The target is a putative bacterial pterin-4-alpha-carbinolamine dehydratase.

Target sequence: MKLADEQCQPVPRDQTPLGSVQASELMNDIPGWSLREMALEREFAFSGFPEAMAFANRIADLAQAQDHHPDITISYDKVRLVLVTQRIHGLSRNDFILAAKINRLHSGAS

Starting binder: EEMVEATLYQAAYSKDGDGEPRPQRYLVSVVHEGRVQEYPSPQPSERKAAPGSVRYDLRFPASYLRSPDFEIRVRNLN

A model of the two together, with the target as the first chain:
Amino acid sequence: MKLADEQCQPVPRDQTPLGSVQASELMNDIPGWSLREMALEREFAFSGFPEAMAFANRIADLAQAQDHHPDITISYDKVRLVLVTQRIHGLSRNDFILAAKINRLHSGAS
Amino acid sequence: EEMVEATLYQAAYSKDGDGEPRPQRYLVSVVHEGRVQEYPSPQPSERKAAPGSVRYDLRFPASYLRSPDFEIRVRNLN
């Protein structure tokens, strides 16, 4: 089953964050993302500011639907996303599910 | 002075952790030449019946877009 077909699930506060081996294996399913200090990061480039803003708003719709919310930075024609599960101070499967859905959303918008 | 208007939407509510909808809190800000303009979360009162979006209407001089450090930042506070 592809990660992008899964749905984000509630994360209890006492859940152990994913370990480095688990996270490294899941990185294979989200090409283009980087793993940095127990967070996922990717930057997307667009033709201009309107296109970057449109993408950010599509990310917001996806985050609403999955109830999992990235940090978003719009730098004119680029959008940088950071994914982490703040309540457990680390990564959960939700971070990888959302990253995979974002990759699919970006590929379909190109 | 020419102004840019940009609309940003974010989730109004979250169900994370306990099944009851809670306000999803964000810090939205615009950065320009080392200055930060913050946009506090809108009041979610009309959205109590169901999860929805909040709308941030960002307005700033067009010259901001030419600044090398220009950013719009959305940070999850939950």

All structures and binding effects here are computed, and only experiments could confirm them.

Does L65D+R73K cost us anything in binding to the target? Yes, binding is predicted to weaken. The binder's Leu65 packs against the target's Phe49 and Tyr76, whereas aspartate only grazes Tyr76, and a charge probably suits this aromatic patch poorly. Binder position 73 makes little contact either way, but nearby Arg75 loses its packing and hydrogen bonds to the target.

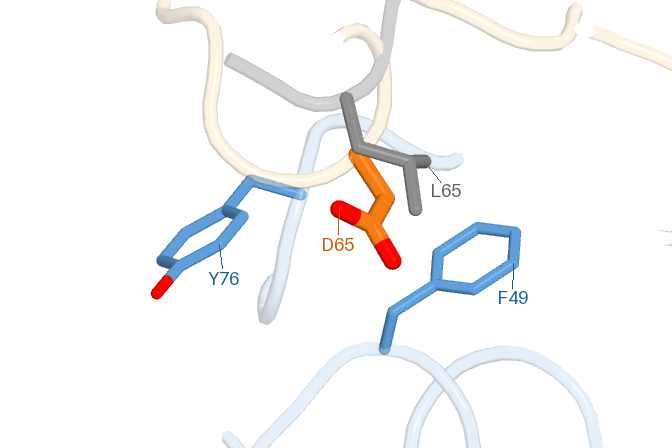
L65D beside the target's Phe49 and Tyr76, with the old side chain gray, the new one orange and target residues blue. The close-ups each come from a single predicted structure, whose polar contacts are dashed; some don't hold up in repeat predictions, and the text doesn't count them.

What's the likely effect of A11K+S14H? Likely a loss in binding. The binder's Lys11 still rests on the target's Gln64 and adds a salt bridge to Asp67. However, His14 drops the hydrogen bond that serine made to that aspartate, and the binder's Asp16 loses its backbone bond there too. The new charge pair may not repay those losses.

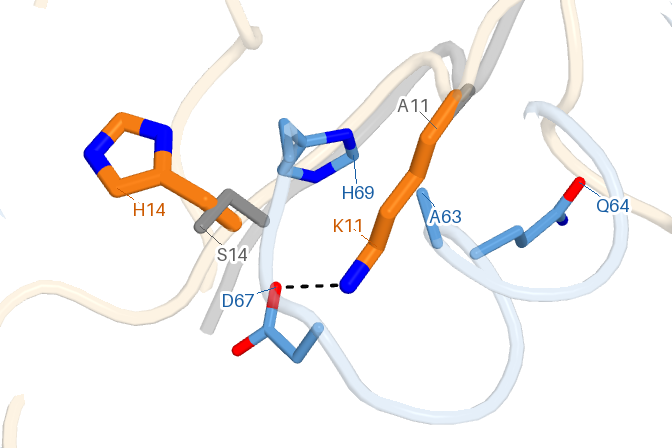
A11K+S14H with the target's Ala63, Gln64, Asp67 and His69.

Suppose A11L+L77I were introduced: what would happen to binding? It would probably weaken. The binder's Leu11 reaches the target's His69 as well as Gln64, while Ile77 gives up a faint contact with the target's Gln86. The contacts don't explain the drop, though both larger residues at position 11 appear in losing variants.

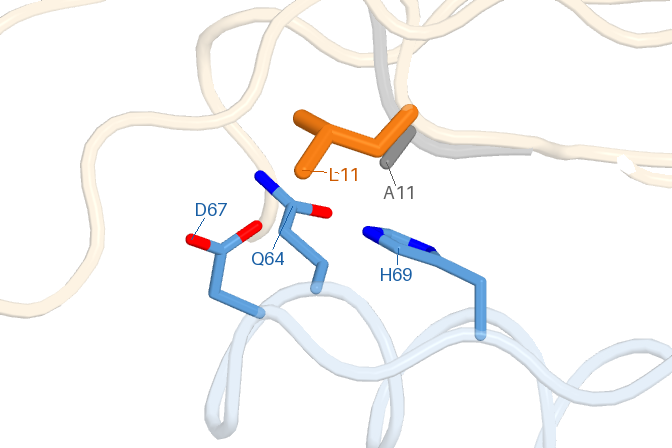
A11L with the target's Gln64, Asp67 and His69.

Is A6I+N78Y better, worse or a tie? Worse, by prediction. The binder's Ile6 meets the target's Phe49 and Met53 just as alanine did, and Tyr78 settles against the target's Gln86. But the binder's Leu8 comes off Met53, and its Gln24 comes off the target's His69. A branched side chain at position 6 may crowd the first strand.

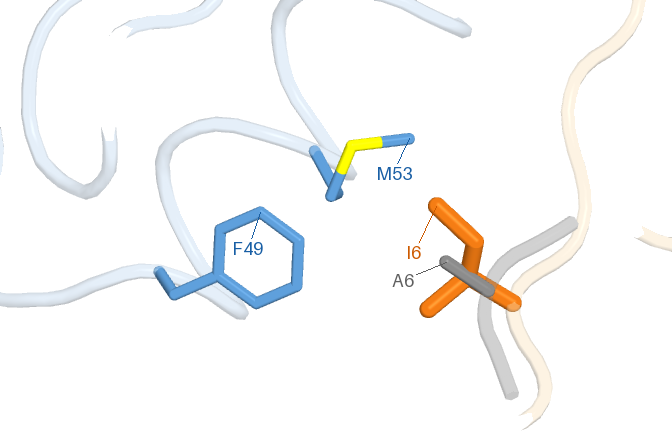
A6I with the target's Phe49 and Met53.

Does R66P+L77I bind less well than the best design so far? No, it is predicted to bind better, and both mutations carry forward. Neither new loop residue holds a steady contact with the target, so the benefit is presumably indirect. The binder's Val4 now packs against the target's Phe49, Tyr9 against Asn57, and Arg47 pairs with Asp61, while the binder's Phe70 eases away from Phe49 and Tyr76. Since L77I helps or is tolerated here, A11L looks the likelier liability in the previous variant.

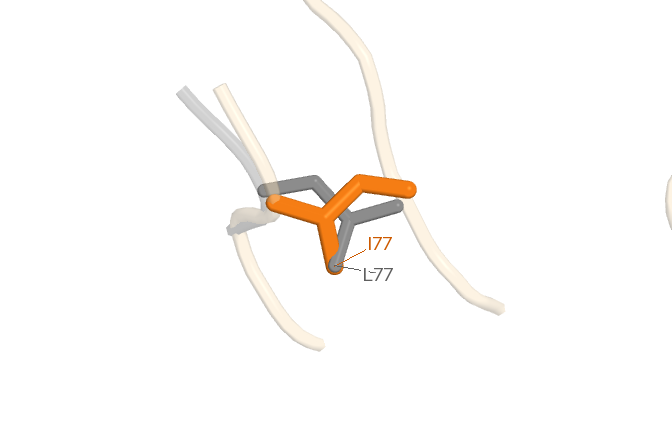
L77I, with no target residue near enough to draw.

Is there a binding cost to Q10M+P66R? No, predicted binding holds, and the best design so far stays unchanged. The binder's Met10 rests on the target's Ala60, which glutamine only brushed. With arginine back at binder position 66, the three contacts just gained disappear and Phe70 returns to the target's aromatic patch. Proline may therefore influence how the binder sits, although a comparable result is possible without it.

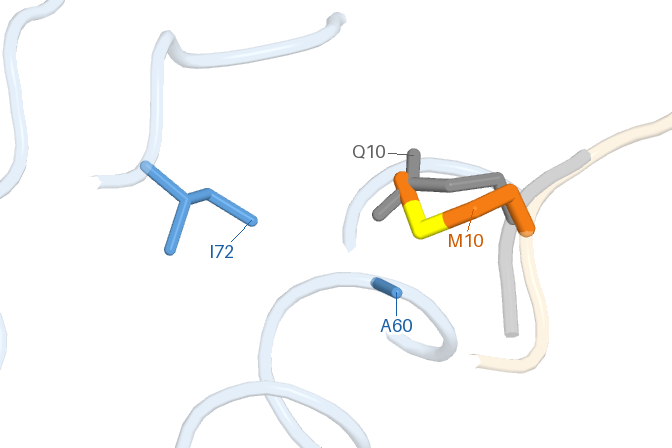
Q10M with the target's Ala60 and Ile72.

What should we expect from A49D+S53T? Likely no real change, and neither mutation is kept. Binder position 49 lies in a loop with no lasting target contact, and threonine at 53 skims the target's Gln64 as serine did. Such peripheral positions plausibly have room for modest changes.

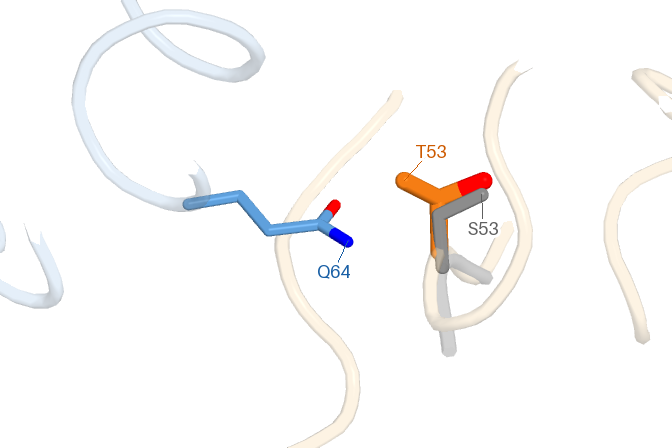
S53T beside the target's Gln64.

If the binder took on Y9F+F70W, how would binding respond? It would probably weaken. The binder's Phe9 keeps both the backbone hydrogen bond and the packing with the target's Asn57. Its Trp70 lies against the target's Phe49, Ser75 and Tyr76, making more contact than phenylalanine did. The contacts leave this loss unexplained, and either the missing hydroxyl or the larger ring could be responsible.

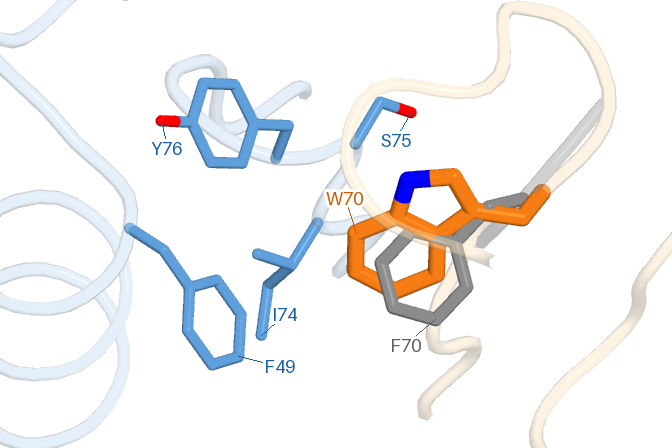
F70W with the target's Phe49, Ile74, Ser75 and Tyr76.

Would you call I72M+R75L better, worse or a tie? Far worse, in the predictions. Both positions lie on the binder strand that pairs with the target's own. The binder's Met72 keeps its backbone pairing with the target's Ile74 and its packing on Ile74 and Phe49, and adds Met53. The binder's Leu75 still touches the target's Asp71, but cannot make arginine's hydrogen bonds to Thr73 and the backbone of the target's Ile72. Those lost bonds are a plausible cause, though replacing strand-favoring isoleucine may also hurt.

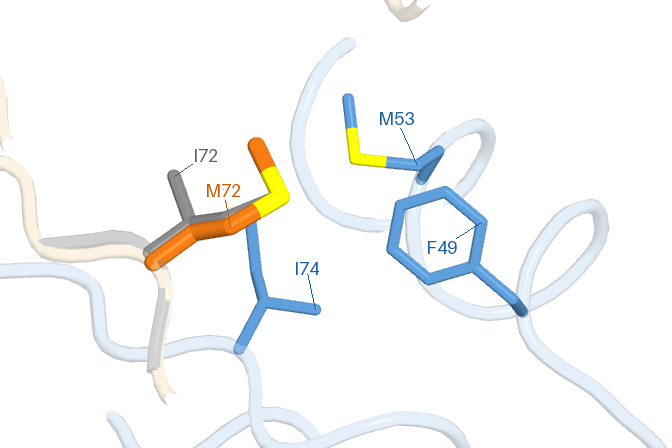
I72M with the target's Phe49, Met53 and Ile74.

Is the binder worse after Y9R+F70R than the best design so far? Yes, it is predicted to bind far worse. The binder's Tyr9 lay against the target's Asn57, and its Phe70 at the edge of Ile74, Ser75 and Tyr76. With both rings exchanged for flexible, charged chains, the binder can no longer be placed reliably on the target, so there are no new contacts to interpret.

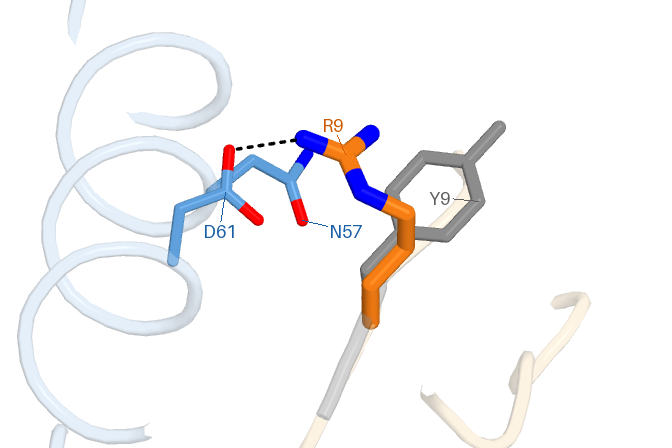
Y9R with the target's Asn57 and Asp61.

Do we give up any binding with Y39F+S41D? Yes, the prediction is for weaker binding. Neither of these binder loop positions touches the target consistently, before or after, and the binder's Asp16 even gains a backbone hydrogen bond to the target's Arg87. The contacts offer no explanation, so an effect on the binder's own fold is only a guess.

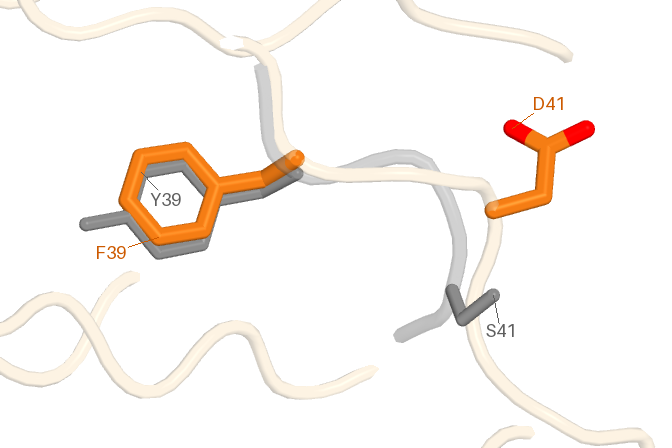
Y39F+S41D, with no target residue close enough to show.

What is F70E+R73G likely to do? Likely a large loss in binding, with no dependable placement of the binder. Both original residues touched the target only lightly, around its strand from Ile72 to Tyr76. Glutamate would bring charge to a largely hydrophobic area, and glycine could loosen the binder's pairing strand. All three replacements of the binder's Phe70 have now lost, though always alongside another mutation.

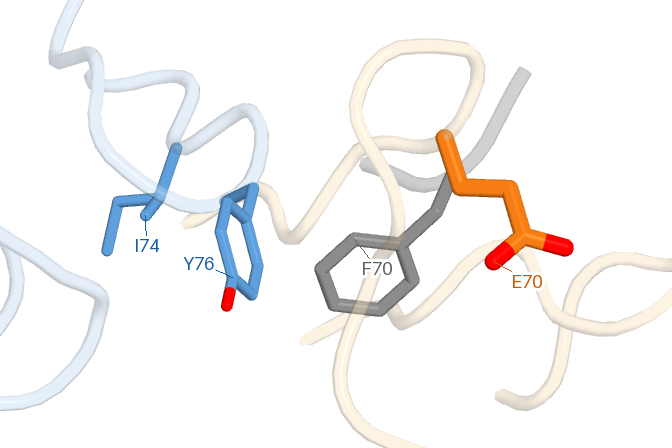
F70E with the target's Ile74 and Tyr76.

Suppose we make A6Y+R47N: where does binding go? Probably down. The binder's Tyr6 still meets the target's Phe49 and Met53, but the binder's Val4 leaves Phe49, and Asn47 gives up arginine's salt bridge to the target's Asp61. As with isoleucine, extra bulk at position 6 coincides with a neighbor losing contact, though the broken salt bridge could also account for the result.

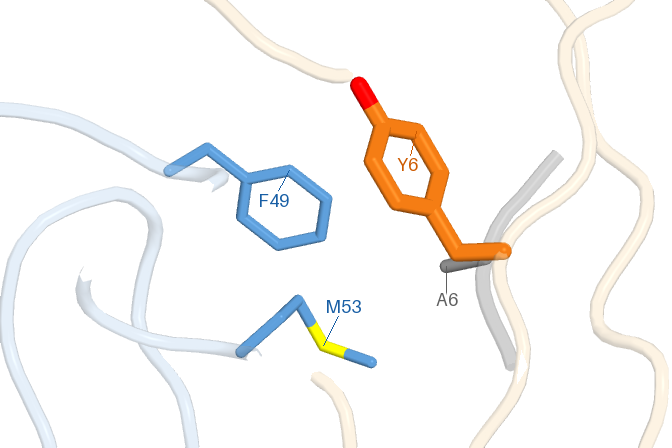
A6Y with the target's Phe49 and Met53.

Better, worse or a tie for S14A+F60L? Worse, as modelled. The binder's Ala14 has no hydroxyl to bond with the target's Asp67, and its Leu60 hardly reaches the target's Phe49, where phenylalanine packed. The binder's Val4, Asp16 and Tyr26 also lose contacts. Both ends of the interface appear to loosen, so neither mutation can be singled out.

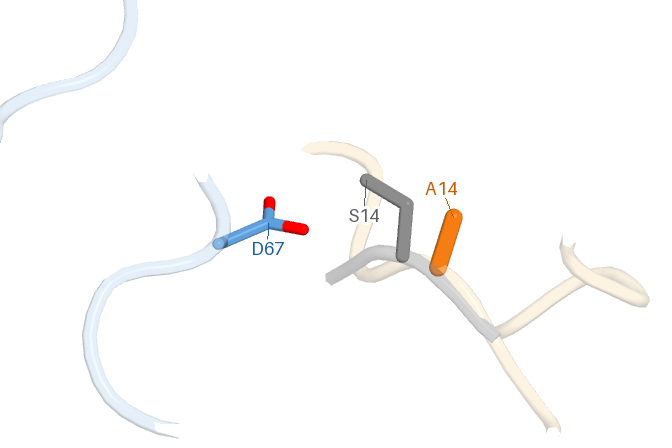
S14A beside the target's Asp67.

Does G52D+L65Y fall behind the best design so far? Yes, predicted binding is far worse. The binder's Tyr65 keeps the packing against the target's Phe49 and Tyr76 and adds a hydrogen bond to the Phe49 backbone. Asp52, like glycine, just skims the target's Gln64, but the binder's Pro51 loses its backbone bond to that residue, Arg47 its salt bridge, and Tyr9 its packing. This suggests the loop relies on glycine's flexibility, although tyrosine's bulk could also shift the binder.

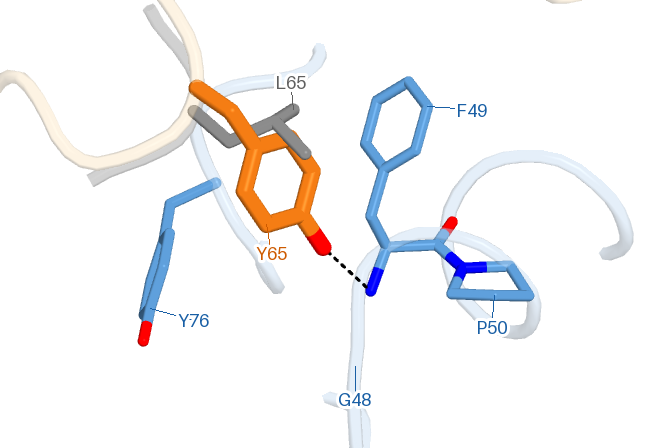
L65Y with the target's Gly48, Phe49, Pro50 and Tyr76.

Does P21R+Y26W cost any binding? No, binding is predicted to improve, and both mutations are kept. Binder position 21 has no steady target contact before or after. Trp26 packs against the target's His69 without tyrosine's hydrogen bond, while the binder's Gln24 switches from packing against that histidine to hydrogen bonding with it. The binder's Arg75 gains a salt bridge to the target's Asp71 and Phe70 regains Tyr76, though the binder's Asp16 and Asn76 each lose a backbone bond. The broader ring may suit His69, but removing proline from a strand could also help.

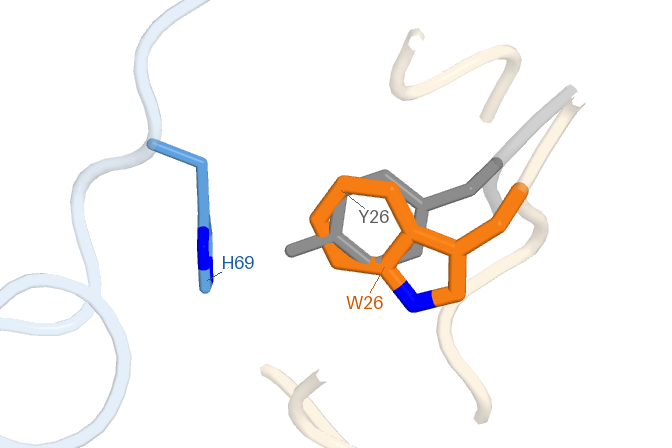
Y26W beside the target's His69.

The best design overall carries P21R+Y26W+R66P+L77I, has a confidently modelled interface, and is predicted to bind far better than the start.

Final binder: EEMVEATLYQAAYSKDGDGERRPQRWLVSVVHEGRVQEYPSPQPSERKAAPGSVRYDLRFPASYLPSPDFEIRVRNIN

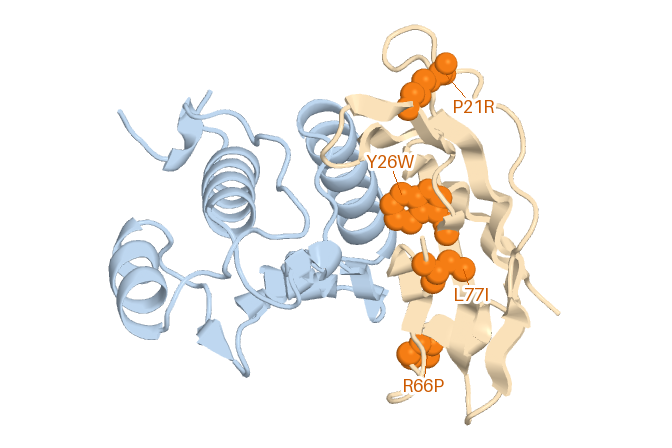
The final complex, with the target pale blue, the binder pale orange and the side chains that differ from the start as orange spheres.

What does this target want from a binder? Because mutations came in pairs, single-position preferences remain inferences. The predictions favor hydrophobic cover for the target's Phe49, Met53 and Tyr76, supplied by the binder's Val4, Ala6, Leu8, Phe60, Leu65, Phe70 and Ile72. They also favor backbone pairing of the binder's Ile72 and Val74 with the target's Ile74 and Ile72, with binder Arg75 alongside to bond with the target's Asp71 and Thr73.

Along the target's helix, the favored arrangement puts the binder's Tyr9 on Asn57, Arg47 opposite Asp61, and Ala11 and the Gly52 loop at Gln64. Beyond it, the binder's Trp26 and Gln24 give the target's His69 an aromatic and a polar partner. Ser14 looks worth keeping, although its bond to the target's Asp67 is absent from the final model.

The predictions argue against charge at binder positions 65 and 70, extra bulk at 6, 11, 65 and 70, and replacing Gly52 or Arg75. A larger side chain that adds a contact often comes with no predicted benefit.